HPr is a small bacterial phosphocarrier protein that relays phosphoryl groups during sugar uptake. The site considered here is mostly helical, with a little loop, and mixes hydrophobic, polar and charged side chains.

The HPr sequence: MIEREVEIINETGLHTRPGNQFVKLAKTFPCDIIVRRGETEFSAKSLLKLMKVGVSKGDHITIVCDGEKENEAIDALSNFLANLTE

The starting binder, a 124-residue nanobody: QVQLVESGGGLVQAGGSLRLSCAASGRTSSTESMGWFRRAPGKEREFVATILLEFGVTFYTDSVKGRFTISRDHAKNTVSLQMNSLRPEDTAVYYCAADNELSPFMRVSEADYWGQGTRVTVSA

Co-folded model of the target and the binder:
Amino acid sequence: MIEREVEIINETGLHTRPGNQFVKLAKTFPCDIIVRRGETEFSAKSLLKLMKVGVSKGDHITIVCDGEKENEAIDALSNFLANLTE
Amino acid sequence: QVQLVESGGGLVQAGGSLRLSCAASGRTSSTESMGWFRRAPGKEREFVATILLEFGVTFYTDSVKGRFTISRDHAKNTVSLQMNSLRPEDTAVYYCAADNELSPFMRVSEADYWGQGTRVTVSA
Repeated sequence: MIEREVEIINETGLHTRPGNQFVKLAKTFPCDIIVRRGETEFSAKSLLKLMKVGVSKGDHITIVCDGEKENEAIDALSNFLANLTE
Repeated sequence: QVQLVESGGGLVQAGGSLRLSCAASGRTSSTESMGWFRRAPGKEREFVATILLEFGVTFYTDSVKGRFTISRDHAKNTVSLQMNSLRPEDTAVYYCAADNELSPFMRVSEADYWGQGTRVTVSA
């Protein structure tokens, strides 16, 4: 299990398209992937739950990866978030 | 159908660099992953690197991490492999591959399209 805190920097956060892309990328990894914001946790592989939480610019989230390829998953997802432009 | 054409192979001394290119043409709109494989003499094809085209995210086999870089040229529909600090054990025929699915660590059996290969020889 590995975790990393990420600040959401793009204007739209993980609403709509960036959220769709985040979940699509998360689904390519075999490990369990959880997003934590404050006391709320949800699967990074669930678009419905991501949209329900509403992750916005300036939020600090923690990505938790546990299982096969966990190091690759956390690097890919954190780099995706760090390079978002929309 | 997608056609893949590799270029950039050749002979180089150990420690040197080469840049391989793979031009994709045809019905490329369905392609989600592109990558490089290599086959050394007497060995099976092995995974080298993948790029997930939508995301720009890259993956590498352990033996090339820090030395090889896969990238995409958006303007030319081309994927490249920059190979630095080359070693004699990098000698192989290098193949470009494309997959219609997102595949971080593409397997030979999963690739939908293959190029013809380009030979890289690294001399001591």

Numbering runs sequentially along each chain, with no antibody scheme, and residues belong to the nanobody unless marked as HPr's. Every structure and outcome here is a computed prediction, not a measurement. Each round makes substitutions in the running best, initially the starting design, which has no reliable pose on HPr.

If the E54L and F55L variant were made, would it lose grip on HPr? Yes, its predicted grip loosens. Leucines replace an acid and an aromatic ring in CDR2. Neither design docks convincingly, so contacts cannot explain the decline, and the starting design stays.

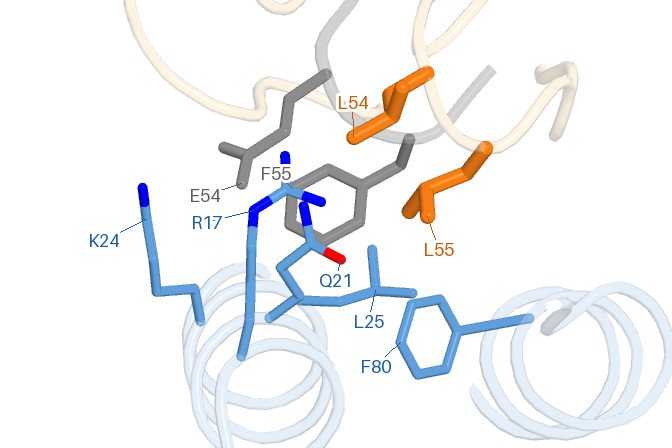
E54L and F55L near HPr's R17, Q21, K24, L25 and F80, with old side chains in gray, new ones in orange and target residues in blue. Here and below, any dashes link polar atoms that lie close in one sampled model; the discussion ignores those that don't recur across predictions.

What happens to binding if we go with T58L and E101K? It is predicted to improve, making this the running best. A credible pose appears, yet neither L58 in CDR2 nor K101 in CDR3 keeps steady contact with HPr. The added hydrophobicity or the charge reversal may act indirectly, perhaps through loop shape.

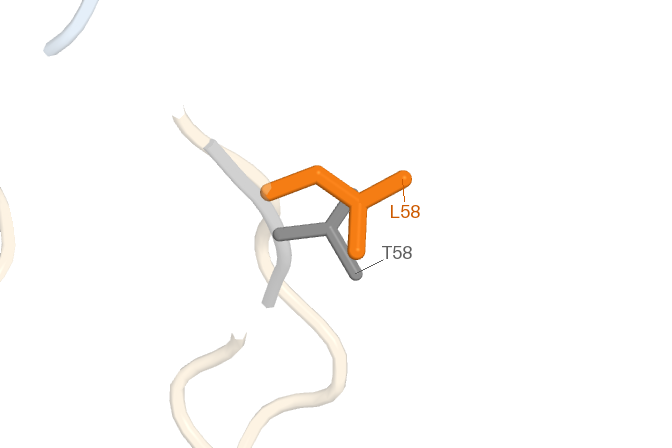
T58L, with no HPr residue close enough to draw.

Do E32D and L102W impair binding? Yes, predicted binding is badly impaired. In the running best, E32 in CDR1 forms a salt bridge with HPr's K24, and L102 in CDR3 rests against HPr's K24 and T28. The variant has no reliable pose. Aspartate may be too short for the bridge, or tryptophan too large for the space.

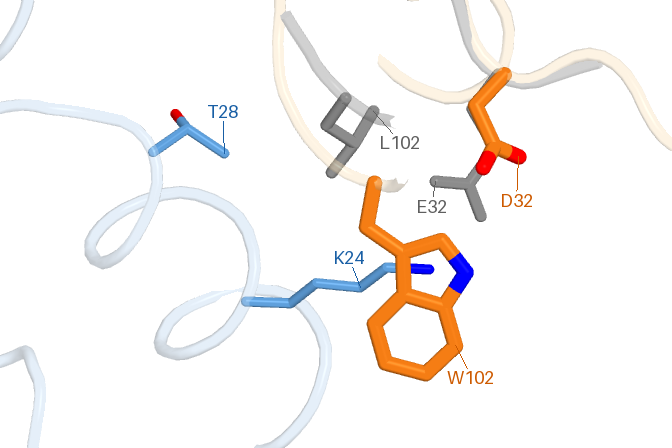
E32D and L102W, laid onto the earlier pose beside HPr's K24 and T28.

Is binding up, down or flat after F55W and L102Q? Far down in the prediction, and the pose becomes uncertain. F55 normally nestles against HPr's Q21, L25 and F80, a largely hydrophobic patch. Tryptophan could crowd it, while glutamine at 102 puts a polar amide where leucine offers nonpolar contact.

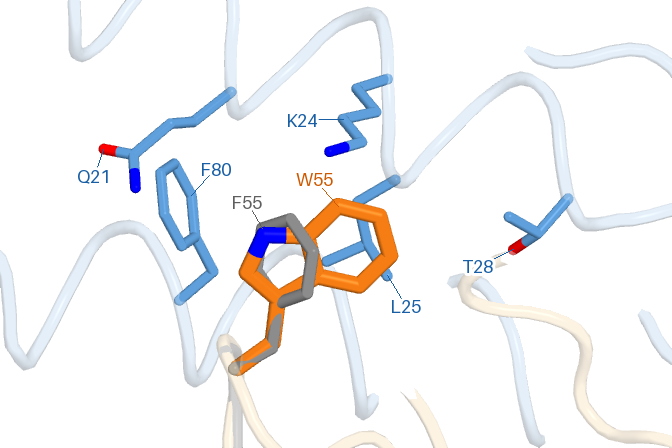
F55W, laid onto the earlier pose near HPr's Q21, K24, L25, T28 and F80.

If we introduced V57M and L102W, should we expect the binder to improve? No, expect a steep decline. V57 in CDR2 sits against HPr's A76, and L102 against HPr's K24 and T28. Both substitutions add bulk where the surfaces already meet, which may be why the variant fails to dock convincingly.

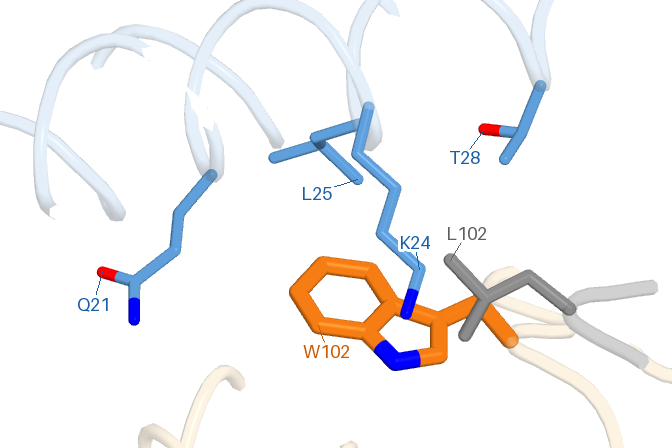
L102W near HPr's Q21, K24, L25 and T28.

Would a variant with E54Q, P104Y and F105Q lose grip? Yes, its modelled grip loosens greatly, leaving no dependable pose. In the running best, E54 hydrogen-bonds to HPr's Q21 and pairs with the charge of HPr's K24. In CDR3, P104 meets HPr's T28, and F105 lies along HPr's K69 and E72. Losing the charge, the rigid proline or the phenyl ring could each contribute.

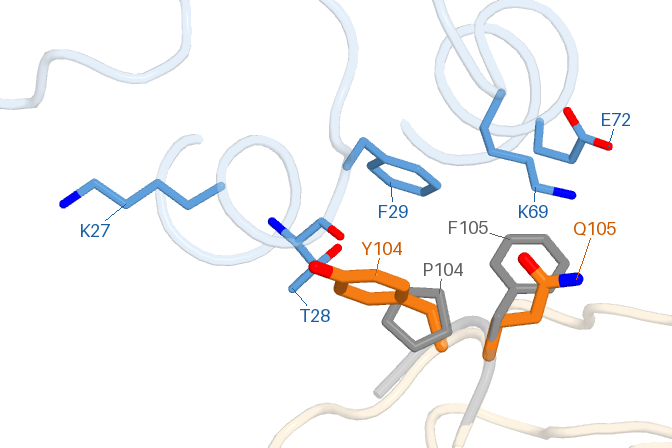
P104Y and F105Q, laid onto the earlier pose near HPr's K27, T28, F29, K69 and E72.

What happens if we go with E54L and L102W? Predicted binding gets much weaker, and the nanobody's placement is unclear. Leucine cannot make the hydrogen bond and salt bridge that E54 forms with HPr's Q21 and K24. Tryptophan at 102 again accompanies a large loss, suggesting a poor fit beside HPr's T28, although other substitutions come with it each time.

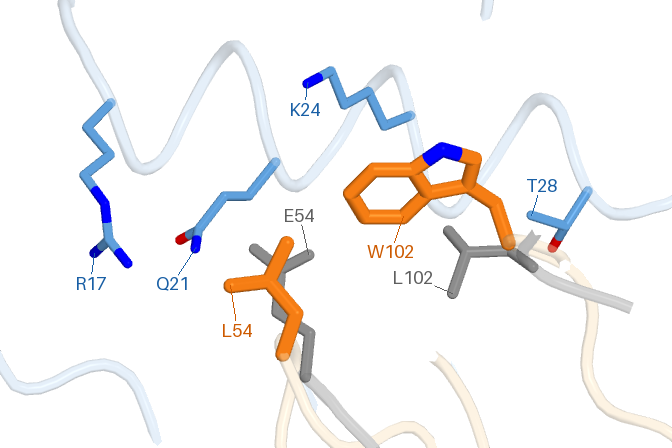
E54L and L102W near HPr's R17, Q21, K24 and T28.

Do F55V and F59R impair binding? Yes, computed binding suffers severely, with no trustworthy pose. These remove the CDR2 rings that cover HPr's Q21, L25 and F80 (from position 55) and HPr's F29 (from 59). Valine probably fills too little space, and arginine brings a charge to a nonpolar contact.

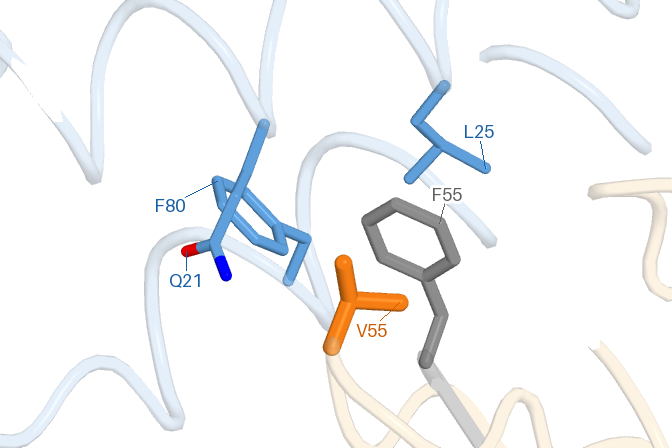
F55V near HPr's Q21, L25 and F80.

Up, down or flat: binding after L102V and F105Y? Far up in the prediction, and this becomes the running best. The smaller V102 keeps leucine's contact with HPr's T28 but leaves HPr's K24. Where F105 lay along HPr's K69 and E72, Y105 rests on HPr's D75 and hydrogen-bonds to it, a natural pairing of hydroxyl and carboxylate.

The pose shifts too. E54 now lies against HPr's K24, and V57 reaches HPr's N79 and F80. In exchange, E32 loses its bridge to HPr's K24, E54 its hydrogen bond to HPr's Q21, and F55 its contact with HPr's F80. The gain could come from either substitution or both.

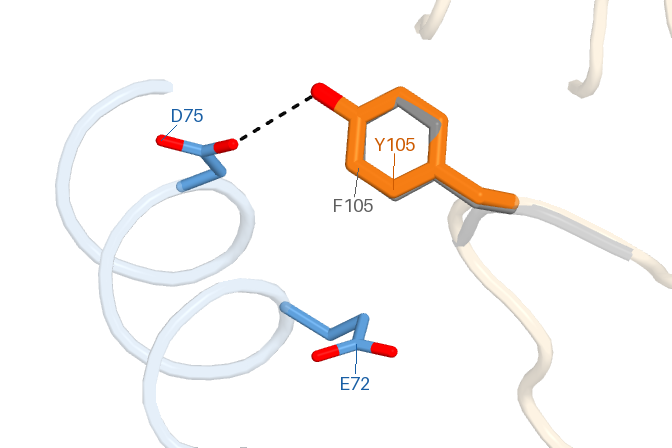
F105Y beside HPr's E72 and D75, with the old binder laid onto the new pose.

Should we expect an improvement from F55M and F59N? No, expect a large decline, with no clear pose. In the running best, F55 now covers HPr's Q21, K24 and L25, while F59 lies over HPr's D75 and A76. Flexible methionine and small, polar asparagine are probably poor stand-ins for flat rings against these helices.

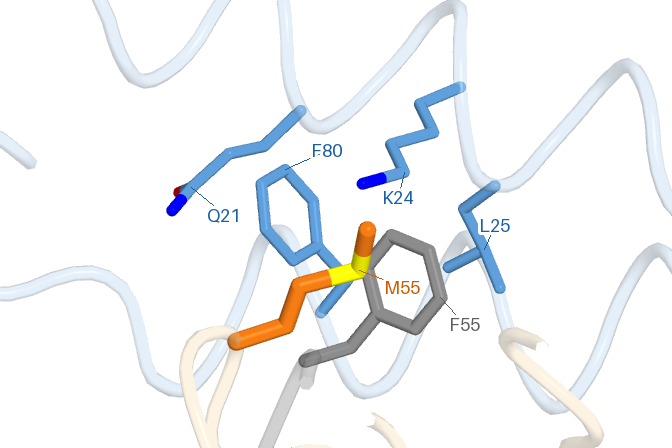
F55M near HPr's Q21, K24, L25 and F80.

If the V57M and Y105E variant were made, would it lose grip? Yes, its predicted grip loosens sharply, and its position on HPr is uncertain. Glutamate replaces the hydrogen-bond donor facing HPr's D75 with a like charge, which should repel it. Methionine may also overfill valine's place against HPr's N79 and F80.

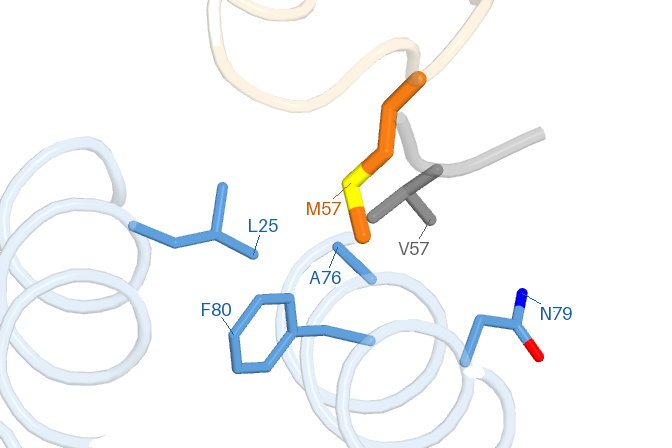
V57M near HPr's L25, A76, N79 and F80.

What happens to binding with S33T, N100R and R107K? It improves in the prediction, and all three join the running best. Positions 33 in CDR1 and 100 in CDR3 have no lasting contact with HPr before or after. R107 in CDR3 sits near HPr's K69, another positive charge, whereas K107 makes no steady contact. Reduced repulsion is plausible, but this round does not isolate it.

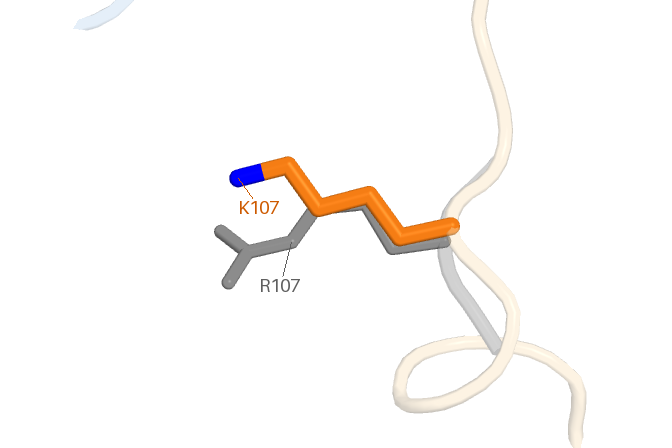
R107K, with no HPr residue near enough to show.

Do L58T and Y105H impair binding? Yes, predicted binding is heavily impaired. L58 only grazes HPr's N79, and the restored threonine gains a backbone hydrogen bond to it. H105, however, merely brushes HPr's E72 and D75, losing tyrosine's hydrogen bond and close fit. The shorter side chain's loss probably outweighs the new bond.

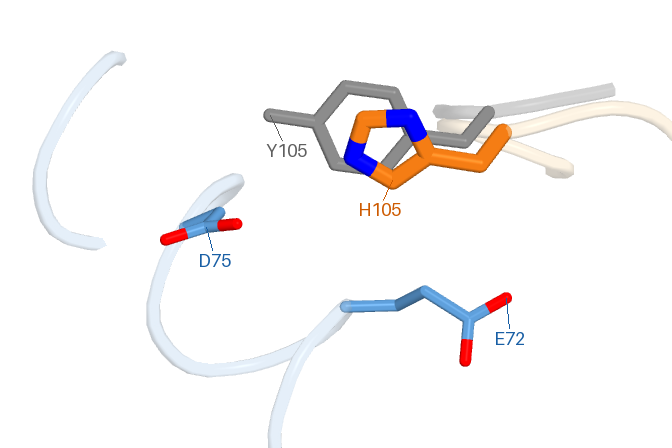
Y105H beside HPr's E72 and D75.

Is binding up, down or flat after F55L and F59L? Predicted binding is far down, with no convincing pose. Leucine keeps both positions hydrophobic, so greasiness alone seems insufficient. The contact with HPr's Q21, K24 and L25, the one with HPr's D75 and A76, or both may need a broad, flat ring.

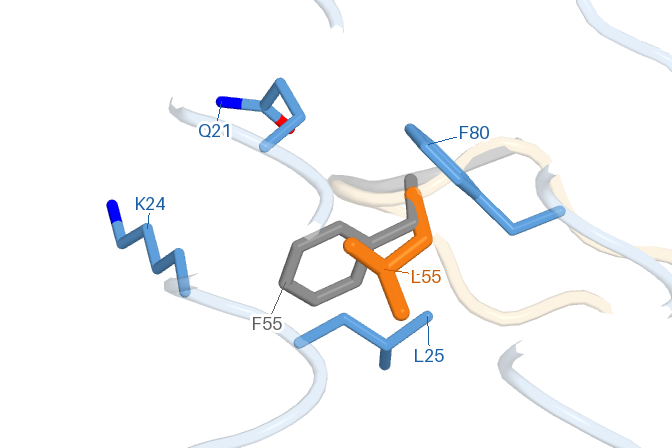
F55L, laid onto the earlier pose near HPr's Q21, K24, L25 and F80.

If we introduced E54A, F55R and V57T, should the binder improve? No, expect a major decline and an unreliable pose. Alanine removes the salt bridge to HPr's K24, and arginine replaces the ring beside that lysine with a positive charge. Threonine keeps valine's shape but adds polarity next to HPr's F80. Any of these could hurt.

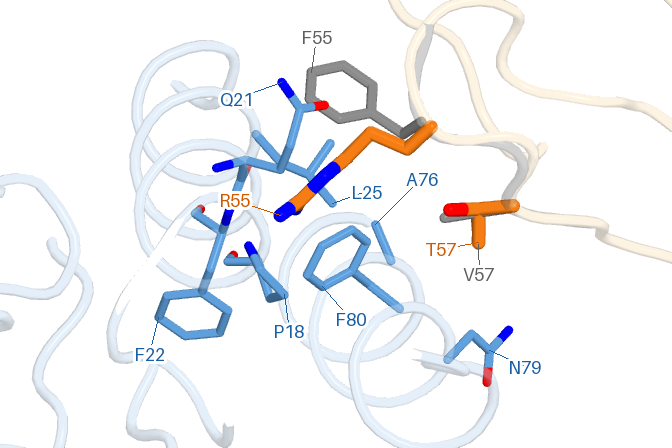
F55R and V57T, laid onto the earlier pose among HPr residues including Q21, L25, A76, N79 and F80.

Would a variant with L52K, F55Y and E110D lose grip? Yes, its computed grip is much looser, and it cannot be placed reliably. L52 in CDR2 skims HPr's L25, an unlikely partner for lysine. Tyrosine adds a hydroxyl to the ring near that same leucine, and aspartate may fall short of the salt bridge that E110 in CDR3 makes with HPr's K69.

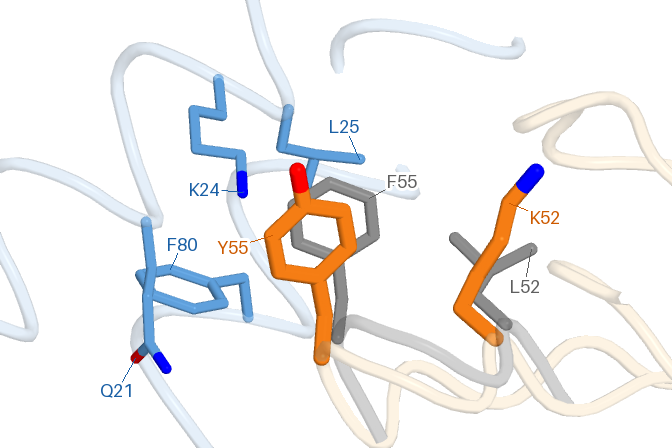
L52K and F55Y near HPr's Q21, K24, L25 and F80.

What happens if we go with F55H and L58I? Predicted binding gets much weaker, and the nanobody docks differently. H55 rests on HPr's T28 instead of HPr's Q21, K24 and L25. Position 58 trades a glancing contact with HPr's N79 for a backbone hydrogen bond to HPr's Q21. Perhaps the smaller, more polar ring cannot hold CDR2 in its former place.

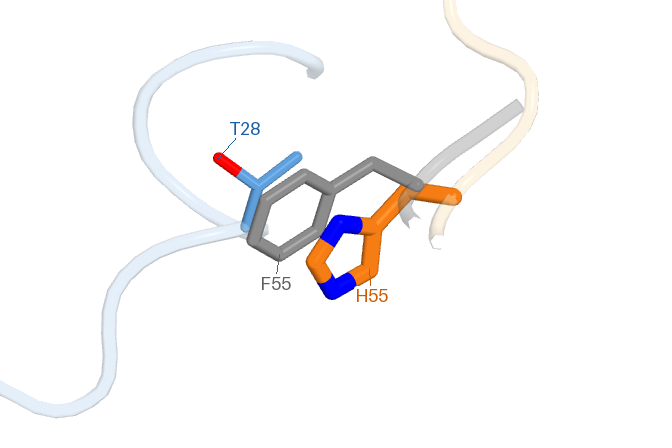
F55H beside HPr's T28, with the old binder laid onto the new pose.

The overall best design carries S33T, T58L, N100R, E101K, L102V, F105Y and R107K. It is predicted to bind far better than the start, through a confidently modelled interface.

Its sequence: QVQLVESGGGLVQAGGSLRLSCAASGRTSSTETMGWFRRAPGKEREFVATILLEFGVLFYTDSVKGRFTISRDHAKNTVSLQMNSLRPEDTAVYYCAADRKVSPYMKVSEADYWGQGTRVTVSA

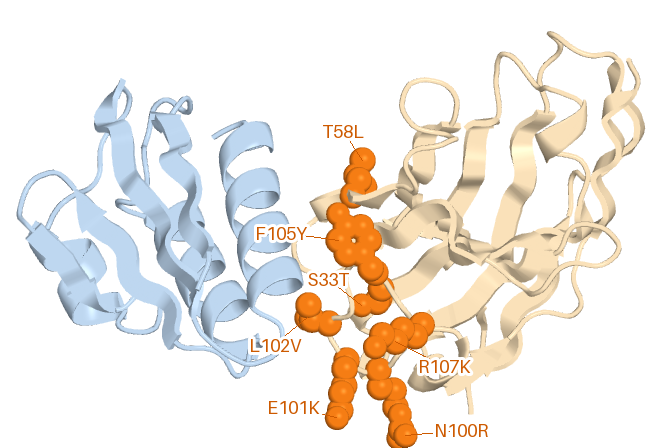
The final complex, with HPr in pale blue, the nanobody in pale orange and side chains that differ from the start as orange spheres.

The predictions favor an interface carried by CDR2 and CDR3. In CDR2, that means an acid at 54 for HPr's K24, phenylalanine at 55 over HPr's Q21, K24 and L25, a compact valine at 57 against HPr's N79 and F80, and phenylalanine at 59 over HPr's D75 and A76. In CDR3, they favor a small hydrophobic residue at 102 against HPr's T28, proline at 104 against HPr's F29 and E72, tyrosine at 105 to hydrogen-bond with HPr's D75, and glutamate at 110 to pair with HPr's K69.

Because substitutions always come in groups here, each preference is an inference. With that caution, the predictions argue against replacing the rings at 55 and 59, adding bulk at 57 or 102, removing the charge at 54, trading Y105 for histidine or an acid, and placing positive charge close to HPr's K24 or K69.